Designing an antibody Fv against the helicase PriA

How do you grip a surface that mixes greasy side chains, backbone polar groups and charges of both signs? Covering nonpolar atoms generally pays, but a polar group stripped of water needs a new partner. That is the problem posed by the strands and loops of this site on PriA from Planctomycetota, a helicase essential for oriC/DnaA-independent DNA replication.

The target sequence, which may be a single domain: MLARRPFQPVRLTLSSGQSFEIRHPEVAMLTRTSILVGTDLAEDGVPAEFKIISLLHVTSIEPMTSQAA

The starting heavy and light variable domains: VH: EVQLVQSGAEVKKPGESLKISCKGSGYTFTYLLFGWVRQMPGKGLEWMGLILIGPSFIEYSPSFQGQVTISADKSITTAYLQWSSLKASDTAMYYCARSSGGSLRRLASWGQGTLVTVSS VL: DIVMTQTPLSSPVTLGQPASISCRSSQSLLNIFGLNMLSWLQQRPGQPPRLLIYEASNRASGVPDRFSGSGAGTDFTLKISRVEAEDVGVYYCMQNLITPSTFGGGTKVEIK

Backbone model:
């Protein structure tokens, strides 16, 4: 587990113009219609909140560097 | 580590209803993903659907949509699989699985299975 | 649905010899994070499934290092470097890219 390969964080842009960063792939999951994303992670990695993002509203998915804010 | 304990084996007749359960024992997380898997006698594994407790998100595999109901009770960290009218073809072993810790992408914990036998 | 095809259907193996199981998916399992969302499960006779490998190549906790996963995209392999008696059972690949997940048909490993 400690020798895991690097993951690629991504930024989603929605049709509303909003963007969301997904930096923790372990709490994200793709469904047929949505991306499910855990947010507000506690110290143990457990999400305090969860977002359901409709794929119909996603206009772009872009890779991020680890320095992206 | 949460252990999964499923309800006991069931012997039912066609047309009867049934609700089986899968309870996480030990520590409870705010968000839990549970999956249900069917294994017909002598056959492989079939994904039935999932529930994410918290936002109450439920998704079924197409062949099970409308055939079963997946639900949960967040207060006791329990997921359910339910039939309104059993058929003989529902005879199978039913497993639940859940995500490990806060991870949604890994189903590390599996229940012991609930054998459902539907016969006249 | 993503179709998962396993070969062989049955793998009789001499104790101490290697076994290799192939899994192919009908579409790439590479997710937006660059991870290949393929798991391998083991089901020993009379037991529930057990997670062996996740994300194509990561061993789950407590899984011996004689089990290794490899592959990417649509082609994946589970290898057992030296089969032991306790490795008898059915092995399934499972895609975790898009819910609802789907399984391969299974490969029975048995000692000959």
């Amino acid at each position: 587990m400690l020798a895991r390969r690097p993951f690629q964080p991504v930024r989603l842009t929605l049709s509303s113009g909003q963007s969301f960063e997904i930096r923790h792939p372990e709490v994200a999951m793709l469904t047929r219609t949505s991306i499910l994303v855990g947010t507000d992670l506690a110290e143990d990695g457990v999400p305090a909140e969860f977002k359901i993002i409709s794929l119909l509203h996603v206009t772009s998915i872009e890779p991020m560097t680890s320095q992206a804010a | 580590e949460v252990q999964l304990v499923q309800s006991g084996a069931e012997v039912k007749k066609p047309g009867e209803s049934l609700k089986i359960s899968c309870k996480g024992s030990g520590y409870t997380f705010t968000y839990l993903l549970f999956g249900w898997v069917r294994q017909m006698p002598g056959k492989g594994l079939e994904w039935m659907g999932l529930i994410l407790i918290g936002p109450s998100f439920i998704e079924y595999s197409p062949s099970f949509q409308g055939q079963v109901t997946i639900s949960a009770d967040k207060s006791i960290t329990t997921a359910y699989l339910q039939w309104s009218s059993l058929k003989a073809s529902d005879t199978a072993m039913y497993y639940c699985a859940r995500s490990s810790g806060g991870s949604l992408r890994r189903l590390a914990s599996w229940g012991q299975g609930t054998l459902v036998t539907v016969s006249s | 649905d993503i179709v998962m095809t396993q070969t062989p259907l049955s793998s009789p193996v001499t104790l101490g010899q290697p076994a290799s199981i192939s899994c192919r998916s009908s579409q790439s399992l590479l997710n937006i994070f660059g991870l290949n969302m393929l798991s391998w499960l083991q089901q020993r006779p009379g037991q529930p499934p057990r997670l062996l490998i996740y994300e194509a190549s990561n061993r789950a906790s407590g899984v011996p290092d004689r089990f290794s996963g490899s592959g990417a995209g649509t082609d994946f392999t589970l290898k057992i470097s030296r089969v032991e008696a306790e490795d008898v059972g059915v092995y399934y690949c499972m895609q975790n890219l898009i819910t609802p997940s789907t399984f391969g048909g299974g490969t029975k490993v048995e000692i000959k």

Every structure and outcome here is a computed view of the interface, and none is a laboratory measurement. Numbering is sequential along each chain rather than by an antibody scheme. Binder residues are marked heavy or light, and all others belong to the target. Each trial edits the parent sequence, meaning the best design so far.

1. Upon heavy G102T, heavy S103Y and light N96Q, the complex is predicted to form more readily. In CDR-H3, heavy Gly102 only grazes the target, whereas threonine rests against Gly45 and Val46. Heavy Tyr103 trades the serine's hydrogen bond to the Glu26 backbone for packing on that residue. Light position 96 makes no steady contact either way. Added packing may explain the gain, though no edit is isolated. All three carry forward.

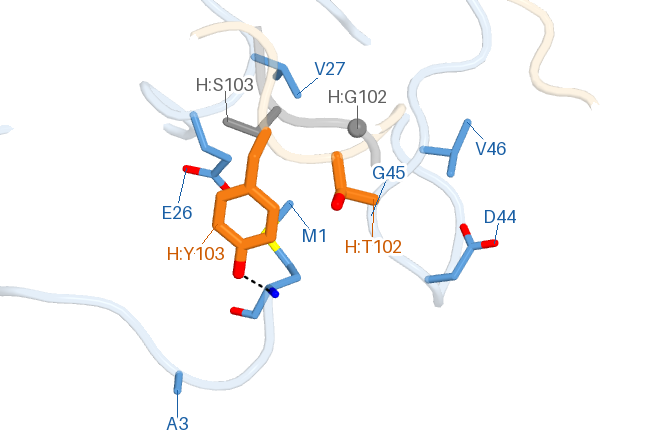
Heavy G102T and S103Y, with old side chains in gray, new ones in orange, and target residues including Glu26, Gly45 and Val46 in blue. Dashes in these pictures mark polar contacts in a single prediction; the text counts only contacts that most of the models share.

2. If you make heavy F57Y, Y103L and L104V plus light S57Y, predicted binding goes down. Heavy Val104 keeps the backbone hydrogen bond with Glu26 but loses the leucine's packing on Val27, Met29 and Phe50, plausibly because it is shorter. Heavy position 103 shifts from Glu26 to Val27, while heavy Tyr57 retains Thr31 and Leu36. Light Tyr57 newly reaches Ala3 and Arg4, apparently without compensating. The parent sequence stays.

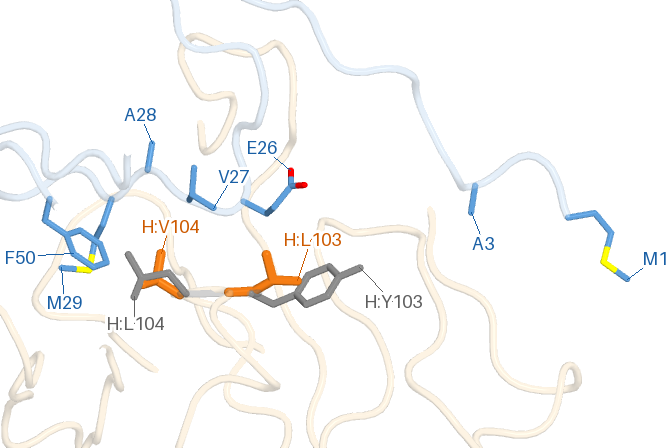
Heavy L104V and Y103L with target Glu26, Val27, Met29 and Phe50.

3. Combining heavy L33Y and L50V with light I32L and F33N is expected to weaken binding. In CDR-L1, light Phe33 lies against a nonpolar cluster of Val10, Ile22, Pro25 and Ala28. Asparagine adds a hydrogen bond to the Gln8 backbone but keeps only Pro25 from that cluster. Light Leu32 loses Val10, and heavy Val50 loses Met29, although heavy Tyr33 still touches it. Reduced hydrophobic burial is a likely cause, and the edits are dropped.

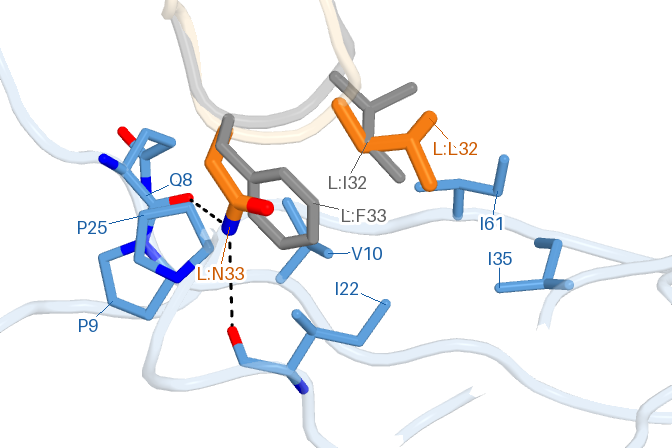
Light F33N and I32L with target Gln8, Val10, Ile22, Pro25 and Ile61.

4. With heavy Y31L and F57Y, the binder is predicted to rank below the parent sequence. Heavy Tyr31, in CDR-H1, lies along Ala48, Glu49 and Phe50 and hydrogen bonds to the Ala48 backbone. Leucine touches Pro47 and Phe50 but loses that bond. Heavy Tyr57 keeps the same partners, which points toward heavy Y31L, though heavy F57Y has now appeared in two losses. Neither is kept.

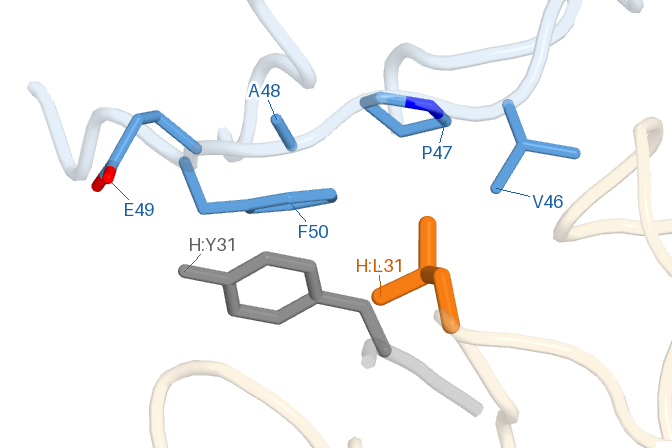
Heavy Y31L with target residues Val46 through Phe50.

5. Set against the parent sequence, heavy L32P, P55A and R105S with light I98Y give a better predicted binder. In CDR-L3, light Tyr98 keeps Leu30 and Thr31 but leaves Arg32. Heavy Ala55 eases off Phe50, and heavy Ser105 gives up the arginine's Met29 contact and its hydrogen bonds to the Pro25 and Ala28 backbones. Heavy position 32 has no steady contact before or after. These contacts do not explain the gain, which might involve loop shape. All four edits carry forward.

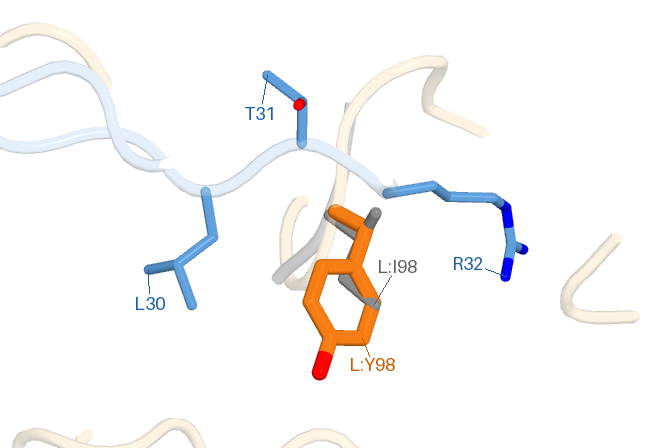
Light I98Y with target Leu30, Thr31 and Arg32.

6. Checked in silico, light F33W with Y98F looks like a downgrade. Light Trp33 gains Phe7 but loses Ala28, and a different hydrogen bond to Gln8 replaces the backbone-to-backbone one. Light Phe98, lacking the hydroxyl, loses Thr31. Heavy Tyr31 also loses its Ala48 bond, and light Ile32 leaves Ile61, so the larger ring may shift the fit. The parent sequence stays.

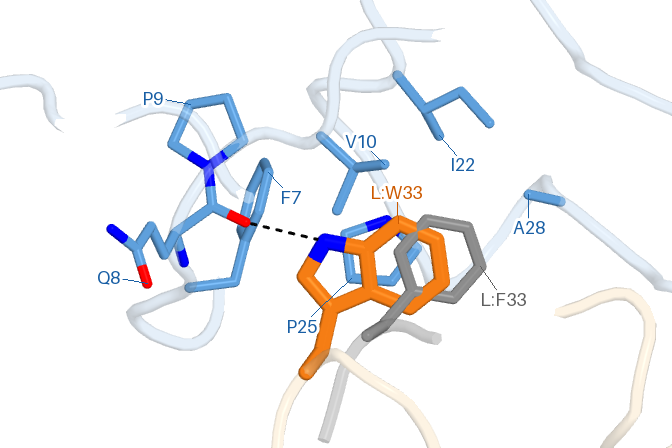
Light F33W with target Phe7, Gln8, Val10, Ile22, Pro25 and Ala28.

7. Upon heavy E59N and light A60D, the modelled complex forms more readily. In CDR-H2, heavy Glu59 leans on Thr31, which asparagine only brushes. Light position 60, in CDR-L2, has no steady target contact in either form. Elsewhere, heavy Phe57 gains Met29 and light Ile32 loses Val10. The edited residues' own contacts offer no clear explanation, so the benefit may be indirect. Both edits carry forward.

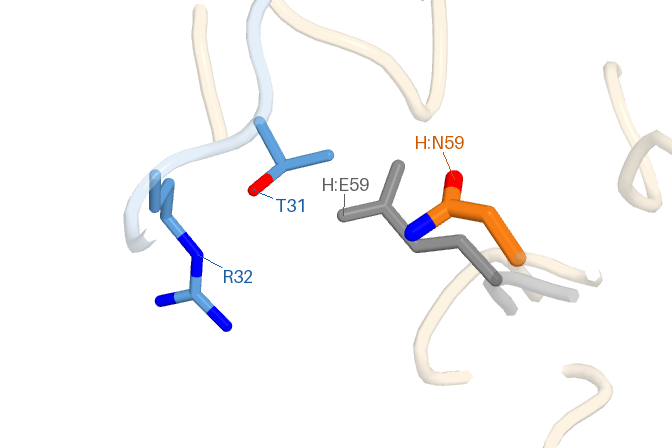
Heavy E59N with target Thr31 and Arg32.

8. If you make light L35V and N58I, predicted binding goes down sharply. Light Leu35, in CDR-L1, sits against Phe7 and Pro25, while the shorter valine loses both and merely skims Arg5. Light Ile58 picks up Arg4, where asparagine only grazes Arg5. Uncovering two nonpolar rings seems the likelier cost. Both edits are discarded.

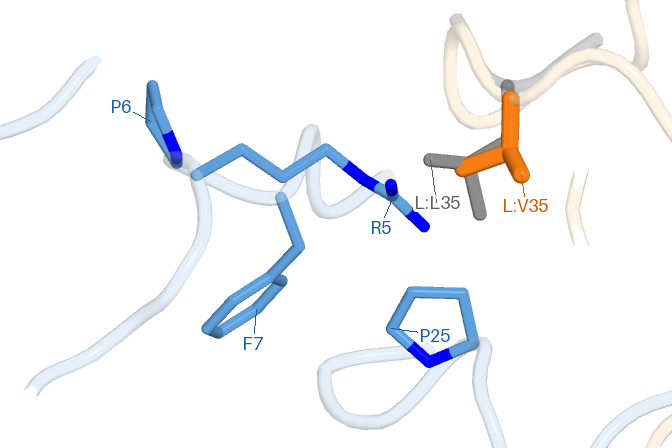
Light L35V with target Arg5, Pro6, Phe7 and Pro25.

9. Heavy F57L with light E55R is expected to weaken binding greatly. Heavy Phe57, in CDR-H2, spans Met29, Thr31 and Leu36, but leucine reaches only Leu36. Light Glu55, in CDR-L2, forms a salt bridge with Arg5, whereas arginine has the same charge as that partner and finds no steady contact. Either loss could matter, and neither edit is kept.

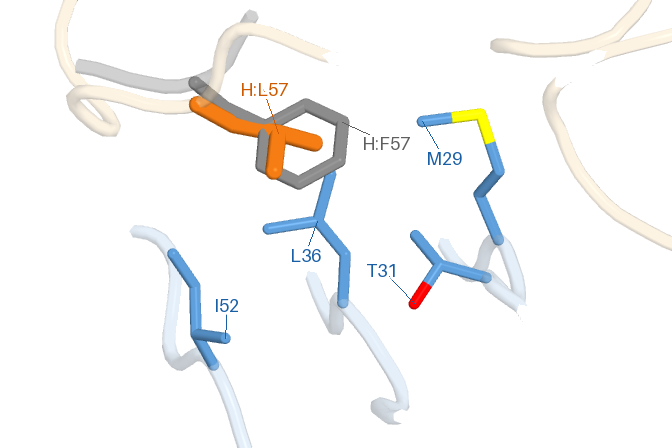
Heavy F57L with target Met29, Thr31, Leu36 and Ile52.

10. With heavy L50V, F57M and T102W plus light I32Y, the binder is predicted to rank far below the parent sequence. Beforehand, heavy Leu50 and heavy Phe57 share Met29, heavy Thr102 meets Gly45 and Val46, and light Ile32 touches Ile61. The variant cannot be placed reliably on the target, so its contacts are unknown. Crowding by the new rings and thinner cover on Met29 are only guesses. The set is dropped.

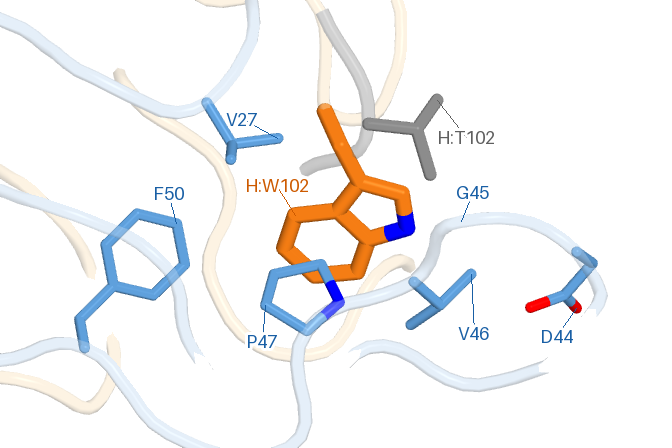
Heavy T102W with target Asp44, Gly45, Val46 and Pro47.

11. Compared with the parent sequence, light D60A plus T99S comes out far worse in the prediction. Light Ser99 preserves the threonine's packing on Met29 and its backbone hydrogen bond with Leu30. Light position 60, returned to alanine, still has no steady contact. The contacts do not account for so large a drop, and the parent sequence stays.

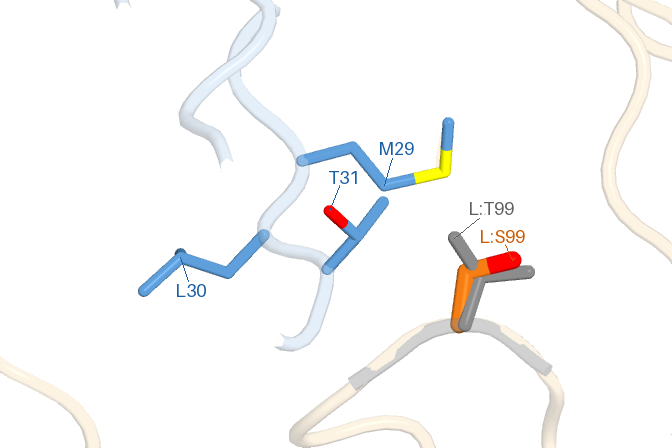
Light T99S with target Met29, Leu30 and Thr31.

12. Checked computationally, heavy Y103F with light Y98R looks like a major downgrade. In the parent sequence, heavy Tyr103 rests on Glu26 and light Tyr98 on Leu30 and Thr31. No dependable arrangement emerges for the variant. A positive charge near Arg32 might be unwelcome, but the hydroxyl removed from heavy Tyr103 could also matter. Neither edit is kept.

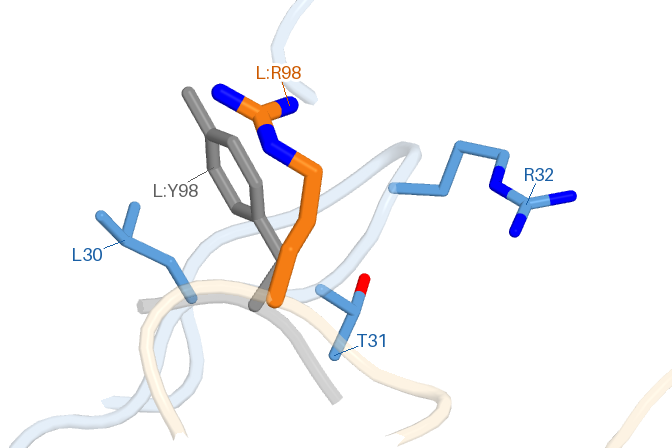
Light Y98R with target Leu30, Thr31 and Arg32.

13. Upon heavy A55S, heavy Y103F and light F33H, the complex is predicted to form far less readily. Two edits add polarity at nonpolar contacts: heavy Ala55 against Phe50, and light Phe33 against the cluster around Ile22. That could make burial costlier, but the new geometry is too uncertain to read. Heavy Y103F is shared with the previous trial and remains a suspect. All three are discarded.

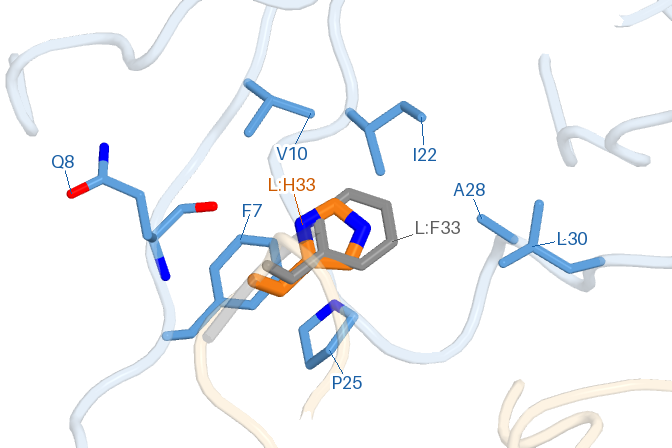
Light F33H with target Gln8, Val10, Ile22, Pro25 and Ala28.

14. If you make light Y98T, T99S and P100D, predicted binding stays about level. Light Thr98 covers Leu30 and Thr31 as tyrosine does, and light Ser99 keeps Met29 and the Leu30 backbone bond while adding Thr31. Light Asp100 forms a salt bridge with Arg32, where proline has no steady contact. The bridge may offset a cost of the smaller side chains, or serine may be harmless and light D60A responsible for the drop in trial 11. The parent sequence is retained.

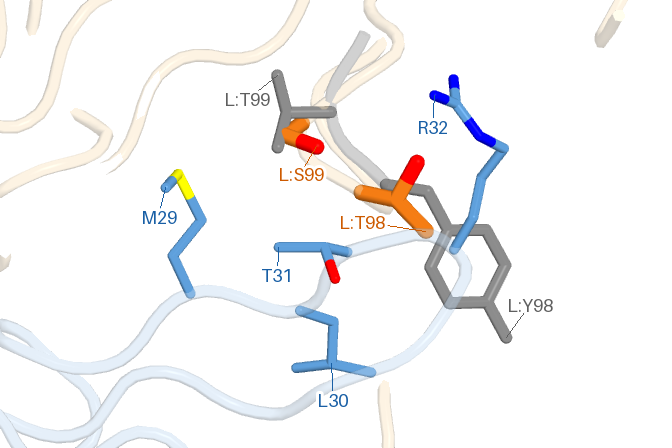
Light T99S and Y98T with target residues Met29 through Arg32.

15. Heavy Y31P with Y103S is expected to weaken binding substantially. Heavy Tyr31 covers Pro47 through Phe50 and bonds to the Ala48 backbone, whereas proline hardly reaches Val46 and Pro47. Heavy Ser103 retains only a glancing contact with Glu26. Removing two broad aromatic surfaces probably explains the result. Both edits are dropped.

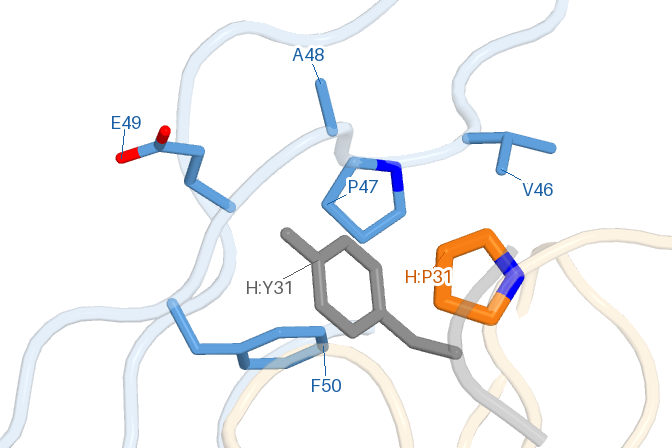
Heavy Y31P with target residues Val46 through Phe50.

16. With heavy L33I and light E55Y, the modelled binder ranks below the parent sequence. Heavy Ile33 meets Met29 just as leucine does. Light Tyr55 gives up the Arg5 salt bridge and only brushes Glu26, while heavy Ala55 loses Phe50. As in trial 9, the broken charge pair is a plausible contributor. The parent sequence stays.

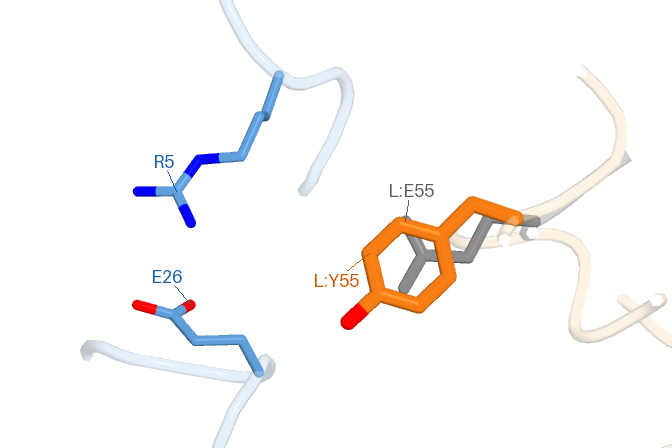
Light E55Y with target Arg5 and Glu26.

17. Relative to the parent sequence, heavy F57M plus L104V is computed to be far worse. Heavy Met57 holds Leu36 but loses Met29 and Thr31. Heavy Val104 keeps the Glu26 backbone bond, Val27 and Phe50, but loses Ala28. Heavy Leu50 also leaves Met29 and heavy Tyr31 loses its Ala48 bond, suggesting a wider loosening. Neither edit is kept.

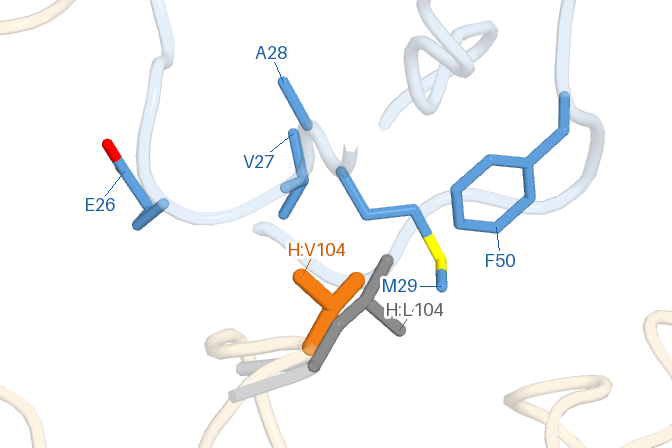
Heavy L104V with target Glu26, Val27, Ala28, Met29 and Phe50.

18. Checked in silico, heavy Y31R and T102N with light F33Y and L97Y look like a large downgrade. Heavy Arg31 gains a salt bridge with Glu49, heavy Asn102 adds a bond to the Asp44 backbone, and light Tyr97 settles onto Leu30. However, heavy position 31 stops packing on Pro47 and Ala48, and light Tyr33 loses Ala28. The contacts do not readily explain the size of the loss, though the new polar groups may cost more to desolvate than they return. The set is discarded.

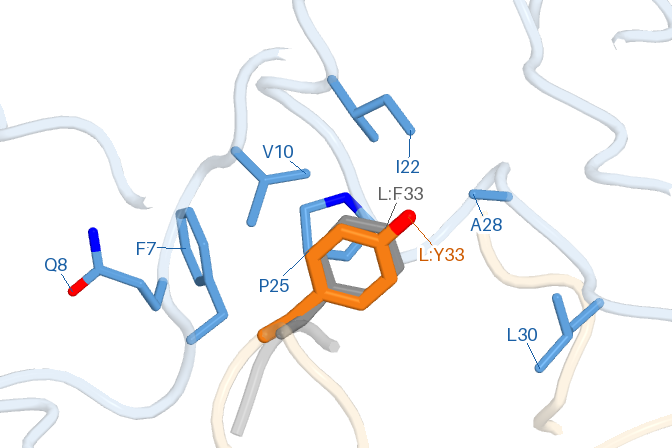
Light F33Y with target Gln8, Val10, Ile22, Pro25 and Ala28.

The best design is the one from trial 7, carrying heavy L32P, P55A, E59N, G102T, S103Y and R105S with light A60D, N96Q and I98Y. It is predicted to be a far better binder than the start, with moderate confidence in its interface.

Its sequence: VH: EVQLVQSGAEVKKPGESLKISCKGSGYTFTYPLFGWVRQMPGKGLEWMGLILIGASFINYSPSFQGQVTISADKSITTAYLQWSSLKASDTAMYYCARSSGTYLSRLASWGQGTLVTVSS VL: DIVMTQTPLSSPVTLGQPASISCRSSQSLLNIFGLNMLSWLQQRPGQPPRLLIYEASNRDSGVPDRFSGSGAGTDFTLKISRVEAEDVGVYYCMQQLYTPSTFGGGTKVEIK

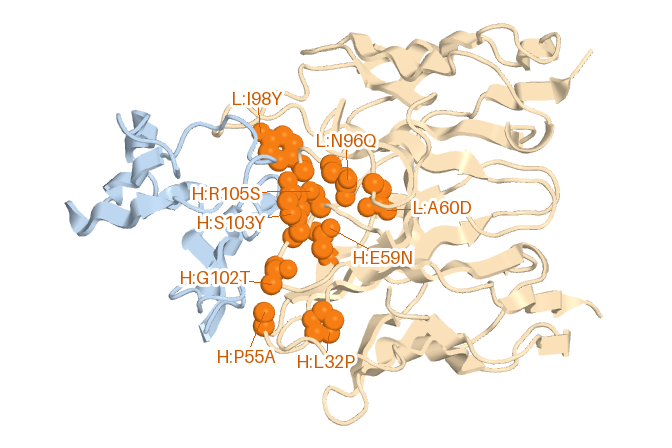
The whole final complex, with the target in pale blue, the binder in pale orange and side chains that differ from the start as orange spheres.

So what does this target want? Every trial combines edits, so preferences at single positions are inferences. The predictions favor broad nonpolar coverage: phenylalanine at light 33 against Val10, Ile22, Pro25 and Ala28, tyrosine at heavy 31 along Pro47 through Phe50, and phenylalanine at heavy 57 across Met29, Thr31 and Leu36. They favor leucine's reach at heavy 104 against Val27, Ala28 and Phe50, at heavy 33 and 50 around Met29, and at light 35 against Phe7 and Pro25. Heavy Thr102 and heavy Tyr103 extend the packing onto the target's loops.

The favored polar anchors are hydrogen bonds to the target backbone, from light Phe33 to Gln8, heavy Leu104 to Glu26, light Thr99 to Leu30 and heavy Tyr31 to Ala48, together with an acidic side chain at light 55 facing Arg5. Light positions 98 to 100 allow at least one alternative combination. The predictions disfavor designs that shorten contacting leucines to valine, replace the rings at light 33, heavy 31 or heavy 57, break the Arg5 salt bridge, or trade nonpolar packing for extra polar contacts.